Student: The target is a cupin type-2 domain-containing protein from Dialister: MINTIQEGVVFNLADKVEFKEGGFRPLVIDSNDKAEHVLMAVDAGVLIPDHQAPADLIFQALEGEAVLQVGGIDHPVRKGDFLFMKKGTLHHLQAVTKFKFSMVRIY

The starting nanobody, numbered sequentially along its chain, is: EVQLVESGGGLVQPGGSLRLSCAASGFNLRDSIMSWVRQAPGKGLEWVAVIVPVIDMIDYVDSVKGRFTISRDNAKKSLYLQMNSLRAEDTAVYYCARSRSFSTANKLDFDVRGQGTLVTVSS

Structure prediction before any mutation:
């Protein structure tokens, strides 16, 4: 667990990561041998290129707008949208606006 | 305390190979964006390679593609650069570096860098 999160205290997840101009910023919130929770900030127009899901994962959009491509199918996503994908699924993300999301990877 | 210590540099003939190592301590290498950068005599820093584990991305500067391979061993807390088919222009001090972000606009934006290891490619 990153040191800016206190057990038993309410917080806003998106507030824990800031954007990087022209790039993206990953932040591992917490991880163990069962799960990994990652927060991502992606600047407007930035592409996270094609890669395979390293585990079954739960994607949640936190702020902004992006297109998440999963198995060749484009999904516009915005705050509150979820997507589940299986380990090995090829995907990429194209930020439209400045975009934040989280991933929970289940091992 | 975060530390990066490079090793494996030396004198090699053109066409030869070297493997650079970077011992990492004080942070979780598995989760970190790691790069190799180099500085040739009388020149500025040049980005060479990056590994971004969160999205399983590896990338190289064009001049080393097909010759250099970045890798890591999380159990040994080590980053590596395998350098094959070395050329005189690869002569430089090589540094490993950690970043908190990736940007195509600034591939030299890192928060920790080692002291470097000298690679000399000369006949």

Tutor: All structures and binding changes here are computed predictions, not experimental observations.

Student: In the binder's CDR3, Ser101 rests against target Lys20 and Arg25, while Ser103 touches Lys20 and hydrogen-bonds to the target backbone at Glu21 and Gly22. What is the expected outcome of S101H with S103Q?

Tutor: Probably greatly diminished binding. The mutant has no reliable pose. Larger side chains may crowd this target loop, though neither substitution can be blamed alone.

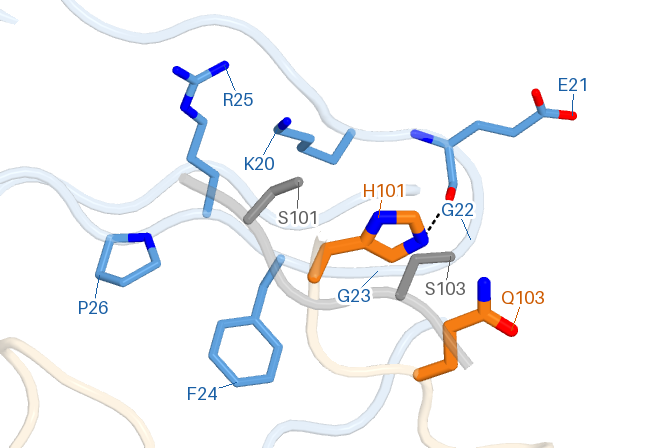
S101H and S103Q near target Lys20 through Pro26, with old side chains gray, new ones orange and target residues blue. Only one of the repeated predictions is pictured each time, with dashes for its possible hydrogen bonds; the discussion ignores those that don't recur across predictions.

Student: Binder Phe102 lies against target Phe24, and their backbones share a hydrogen bond. Could F102Y weaken the interaction?

Tutor: Unlikely; it is predicted to strengthen it, making this the best design so far. Tyr102 keeps both contacts, and binder Ile55 now reaches target Pro49. The hydroxyl has no evident partner, so the gain may reflect subtly better seating.

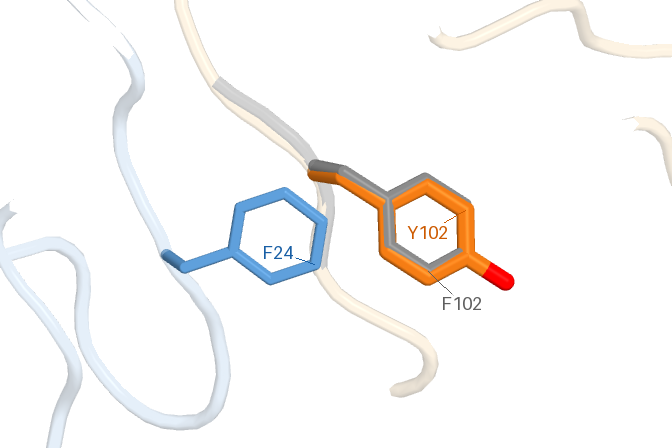
F102Y beside target Phe24.

Student: Asp31 in CDR1 touches target Val28 and sits near the similarly charged target Glu36. Where does D31E land relative to the Tyr102 design?

Tutor: Far below it in predicted binding. Glu31 keeps Val28 and escapes the like charge, but binder Ile55 loses target Pro49. Perhaps the longer side chain disturbs the fit more than the charge relief helps.

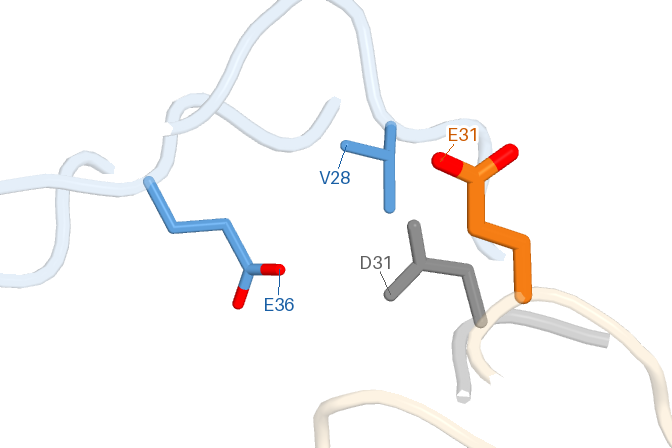
D31E with target Val28 and Glu36.

Student: Val54 in CDR2 contacts target Pro26 and Val38, and its backbone hydrogen-bonds to target Arg105. Binder Ser103 holds target Lys20 and Gly22. Does V54W with S103E make the binder stick better?

Tutor: No, predicted binding is much worse, with no dependable pose. Tryptophan may be too bulky for valine's space, or glutamate may spoil serine's short hydrogen bond.

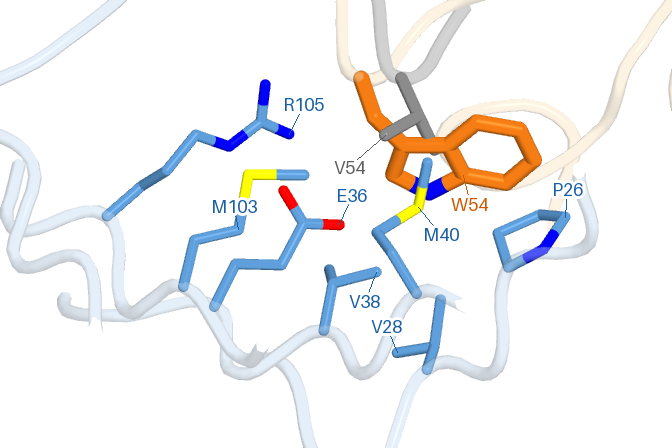
V54W among target Pro26, Val38, Met40 and Arg105.

Student: Ile55 in CDR2 nestles among target Phe24, Ile48, Pro49 and His51, and binder Tyr102 also meets Phe24. Is the binder worse after I55L with Y102F?

Tutor: Yes, it is expected to bind far worse. Phe102 keeps the Phe24 contacts, but Leu55 misses Pro49. Undoing the favorable tyrosine probably contributes, and leucine's different branching may too.

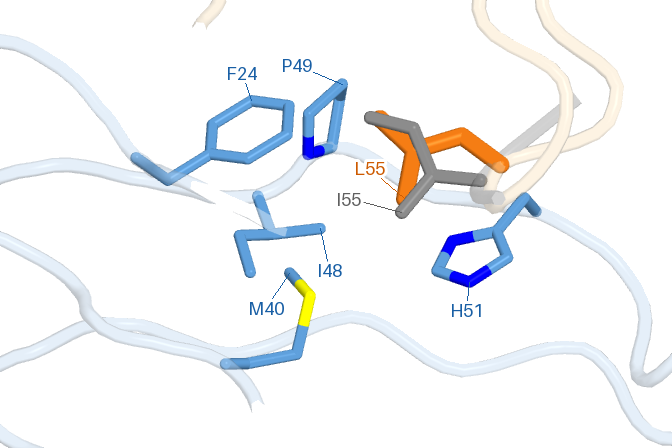
I55L among target Phe24, Ile48, Pro49 and His51.

Student: Ala105 in CDR3 makes no lasting contact with the target. What should we expect from A105D?

Tutor: Probably improved binding, so A105D joins F102Y in the best design so far. Asp105 has no steady partner either, leaving the predicted gain unexplained by contacts. Longer-range attraction to target Lys20 and Arg25 is one possibility.

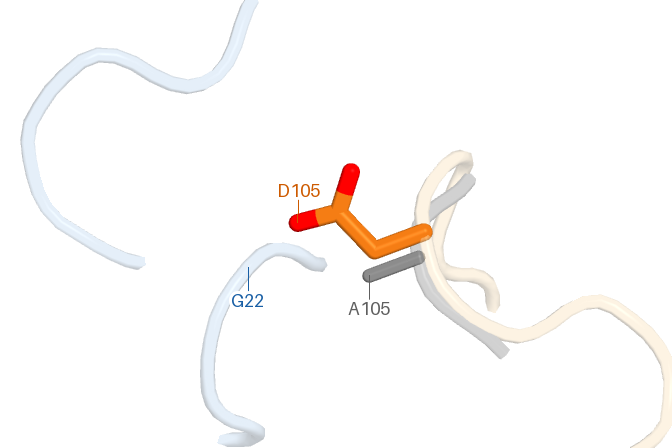
A105D near target Gly22.

Student: Binder Ser101 sits against target Lys20 and Arg25. Could S101Q alone weaken the interaction?

Tutor: Yes, the prediction is much weaker binding. Gln101 touches target Lys20 and Gly23 and hydrogen-bonds to the backbone of Glu21 and Phe24, but the binder shifts. Its CDR1 loses contact with target Pro26 and Val28, which CDR2 residues pick up. The new bonds seem to come at the cost of the overall fit.

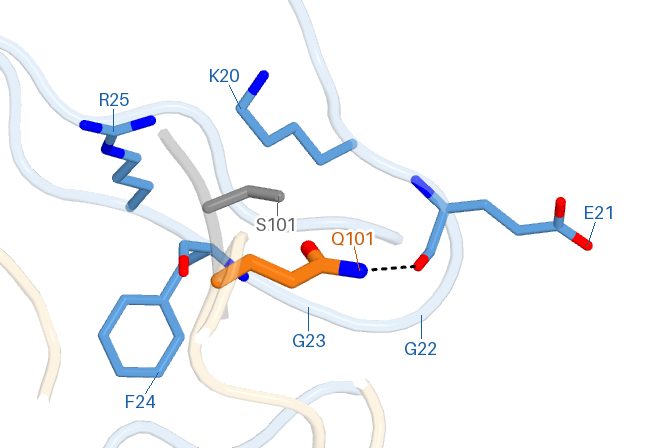
S101Q beside target Lys20 through Arg25.

Student: Met57 in CDR2 only grazes target Pro49. Where does M57V land relative to the best design so far?

Tutor: Far below it in the predictions, without a trustworthy pose. So light a contact does not explain that; a beta-branched residue might distort CDR2.

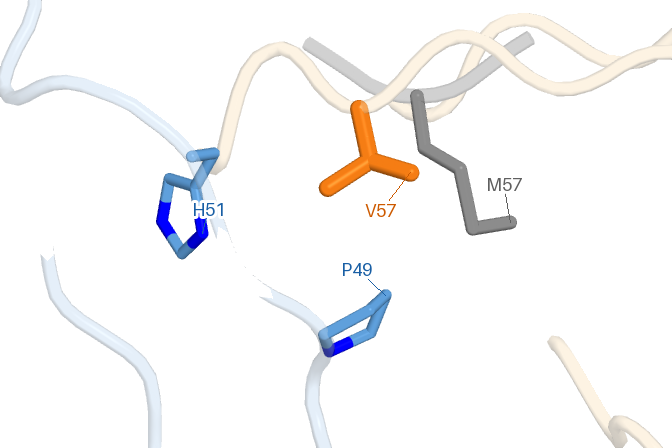
M57V near target Pro49 and His51.

Student: Asp109 in CDR3 forms a salt bridge with target Lys20. Does D109Q improve the binder's grip?

Tutor: No, it makes computed binding much worse. Gln109 still hydrogen-bonds to Lys20 but is neutral, which suggests that the charge itself matters.

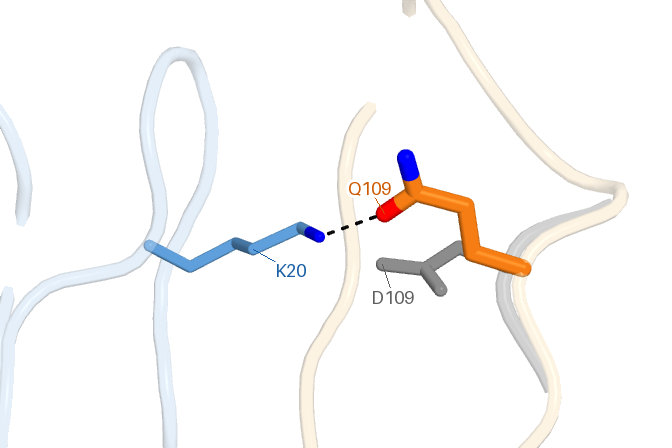
D109Q beside target Lys20.

Student: Thr104 in CDR3 just brushes target Gly22. Is the binder worse after T104G?

Tutor: No, it is predicted to bind about the same. Gly104 brushes Gly22 too, so the side chain apparently adds little. The best design so far keeps Thr104.

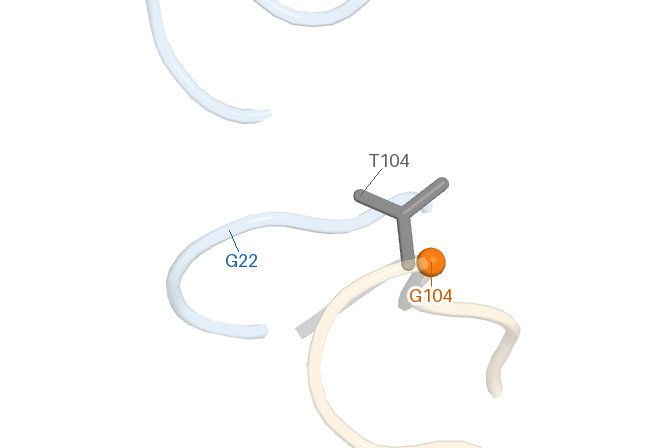
T104G near target Gly22.

Student: Binder Tyr102 has both packing and a backbone hydrogen bond with target Phe24. What is the expected outcome of Y102I?

Tutor: Probably sharply diminished binding. Ile102 retains both contacts, but binder Ser103 loses its hydrogen bond to target Gly22. A flat aromatic ring may position this stretch of CDR3 better than a branched aliphatic side chain.

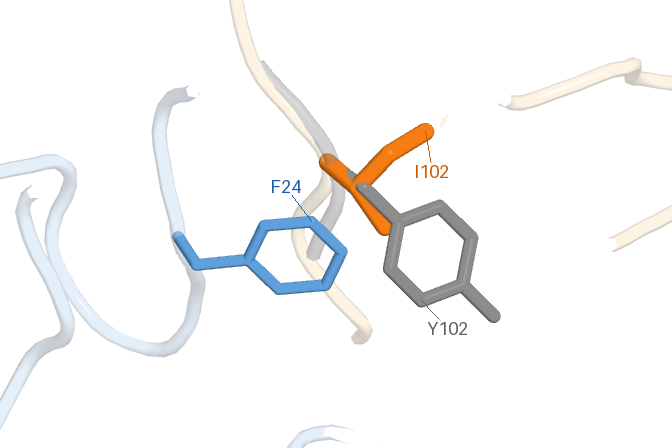
Y102I beside target Phe24.

Student: Binder Ile55 fills the patch formed by target Phe24, Ile48, Pro49 and His51. Could I55N weaken the interaction?

Tutor: Yes, it is expected to weaken it severely, and no convincing pose emerges. A polar amide is probably a poor match for this largely nonpolar patch.

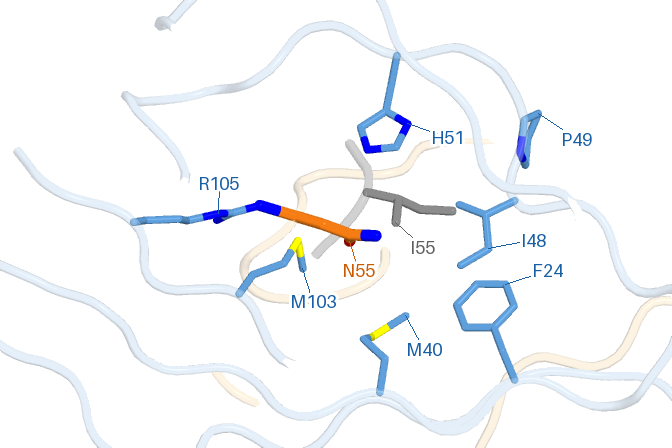
I55N among target Phe24, Ile48, Pro49 and His51.

Student: Val52 in CDR2 also leans on target Phe24. Where does the V52M mutant land?

Tutor: Far below the best design so far in predicted binding, with its placement uncertain. Methionine is also hydrophobic, so its length is the likelier problem where several binder residues surround one ring.

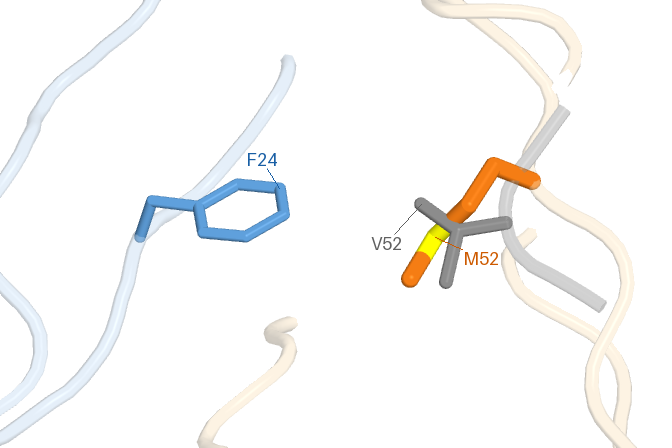
V52M beside target Phe24.

Student: Binder Ile55 occupies the patch that includes target Pro49, and Ser101 touches target Lys20 and Arg25. Does I55L with S101D make the binder stick better?

Tutor: No, modelled binding is much worse. That is despite Asp101 forming salt bridges with both basic residues and binder Arg30 gaining a hydrogen bond to target Ser31. Leu55 again misses Pro49. Poorer packing may outweigh the charge pairs, or aspartate may itself fit badly.

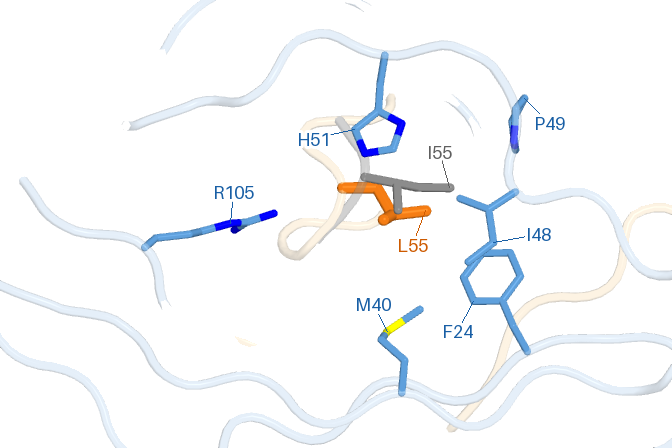
I55L with target Phe24, Met40, Ile48, Pro49 and His51.

Student: Arg100 in CDR3 skims target Arg25 and Pro26, while neighboring Ser101 rests on Lys20 and Arg25. Is the binder worse after R100D with S101G?

Tutor: No, it is predicted to bind better, and both substitutions enter the best design so far. Asp100 lies against Arg25, forms a salt bridge with it and hydrogen-bonds to it through its own backbone. Gly101 makes only faint contacts. Swapping a like charge for an opposite one plausibly helps, and glycine may give the loop room, but their contributions cannot be separated.

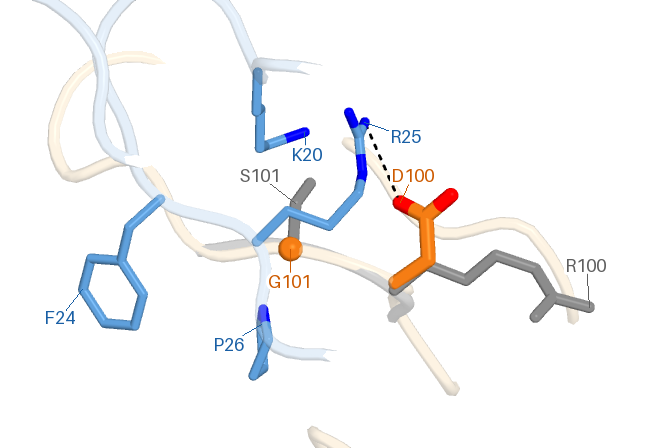
R100D and S101G near target Lys20, Phe24, Arg25 and Pro26.

Student: Ile33 in CDR1 sits against target Pro26. What is expected from I33M in this updated design?

Tutor: Probably diminished binding, though less severely than in the earlier losses. Met33 has no stable target contact, suggesting that its flexible chain covers the proline ring less well.

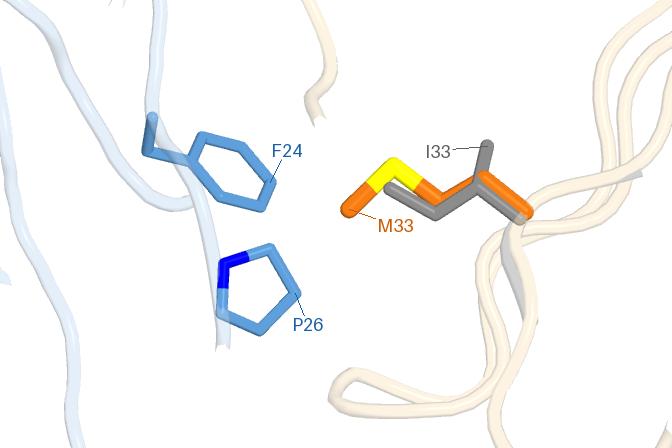
I33M near target Phe24 and Pro26.

Student: Binder Ile55 still fills its patch, and Ser103 touches target Lys20 and bonds to the Gly22 backbone. Could I55N with S103G weaken the interaction?

Tutor: Yes, a large loss is predicted. Asn55 keeps only target His51, now with a hydrogen bond, and Gly103 hardly reaches the target. Binder Thr104 picks up hydrogen bonding to Gly22 and binder Met57 meets target Phe24, but these apparently cannot replace what is lost.

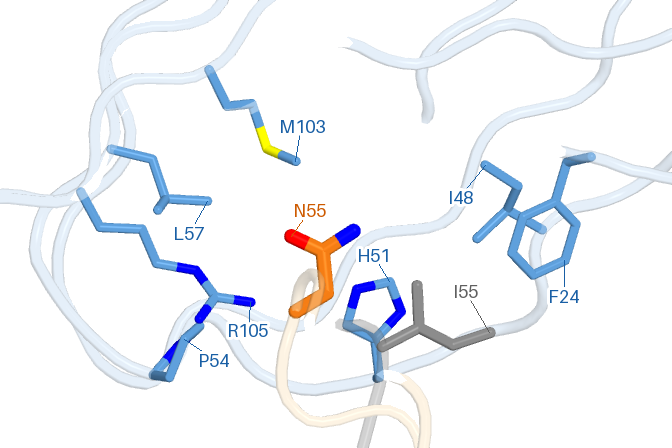
I55N with target Phe24, Ile48 and His51.

Student: Where does I55Y land, given isoleucine's contacts with target Phe24, Ile48, Pro49 and His51?

Tutor: Far below the best design so far in computed binding. Tyr55 keeps all but Pro49, while binder Val54 loses target Val38 and Met40. The large ring may lever its neighbor off the surface.

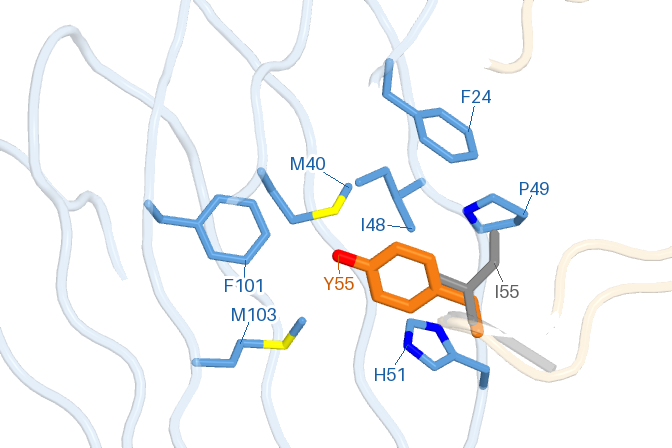
I55Y among target Phe24, Met40, Ile48, Pro49 and His51.

Student: Starting from those same isoleucine contacts, does I55Q make the binder hold on better?

Tutor: No, it makes predicted binding much worse. Gln55 leaves the patch and touches only target Met103, again suggesting that an amide does not suit this spot.

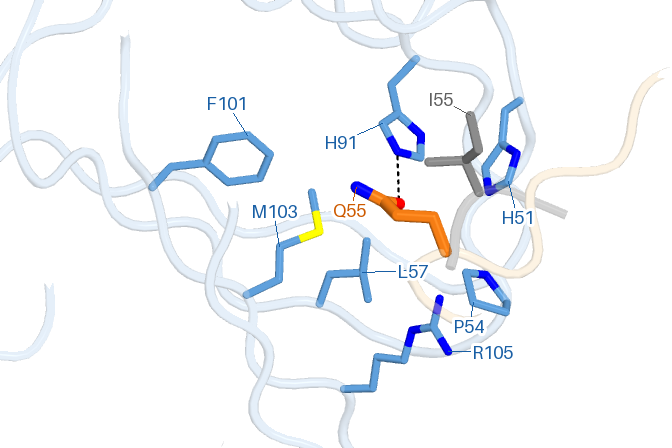
I55Q near target His51, Met103 and Arg105.

Student: Which design is best overall?

Tutor: The one carrying R100D, S101G, F102Y and A105D. It has a confidently modelled interface and is predicted to bind far better than the start.

Its sequence is: EVQLVESGGGLVQPGGSLRLSCAASGFNLRDSIMSWVRQAPGKGLEWVAVIVPVIDMIDYVDSVKGRFTISRDNAKKSLYLQMNSLRAEDTAVYYCARSDGYSTDNKLDFDVRGQGTLVTVSS

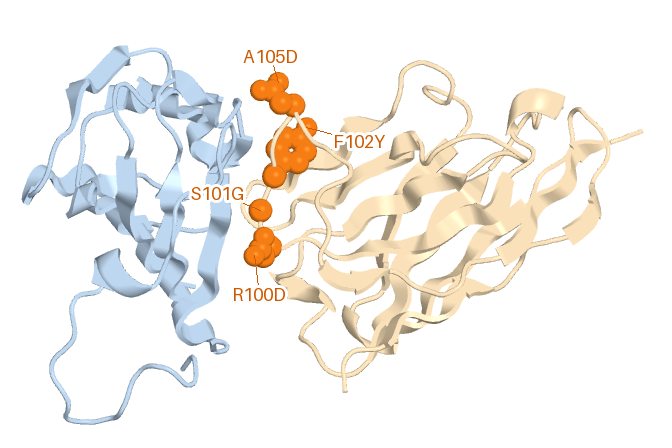
The whole final complex, with the target pale blue, the binder pale orange and side chains that differ from the start as orange spheres.

Student: What does this target want from a binder?

Tutor: The predictions favor closely fitted hydrophobic side chains around target Phe24 and Pro26: binder Ile33, Val52, Val54 and Ile55, with an aromatic residue, preferably tyrosine, at 102. They also favor acidic partners for the target's basic residues, with binder Asp109 on Lys20 and Asp100 on Arg25, the latter seen only alongside Gly101. Binder Ser103 hydrogen-bonds to the target loop, and binder Arg30 pairs with target Glu36. The binder's Asp31, Met57 and Asp105 are preferred for less clear reasons, while position 104 tolerates glycine.

The predictions argue against polar or bulky residues at 55, longer side chains at 33 and 52, large ones at 101 and neutralizing 109. Extra hydrogen bonds or salt bridges are not favored when they come with disturbed packing.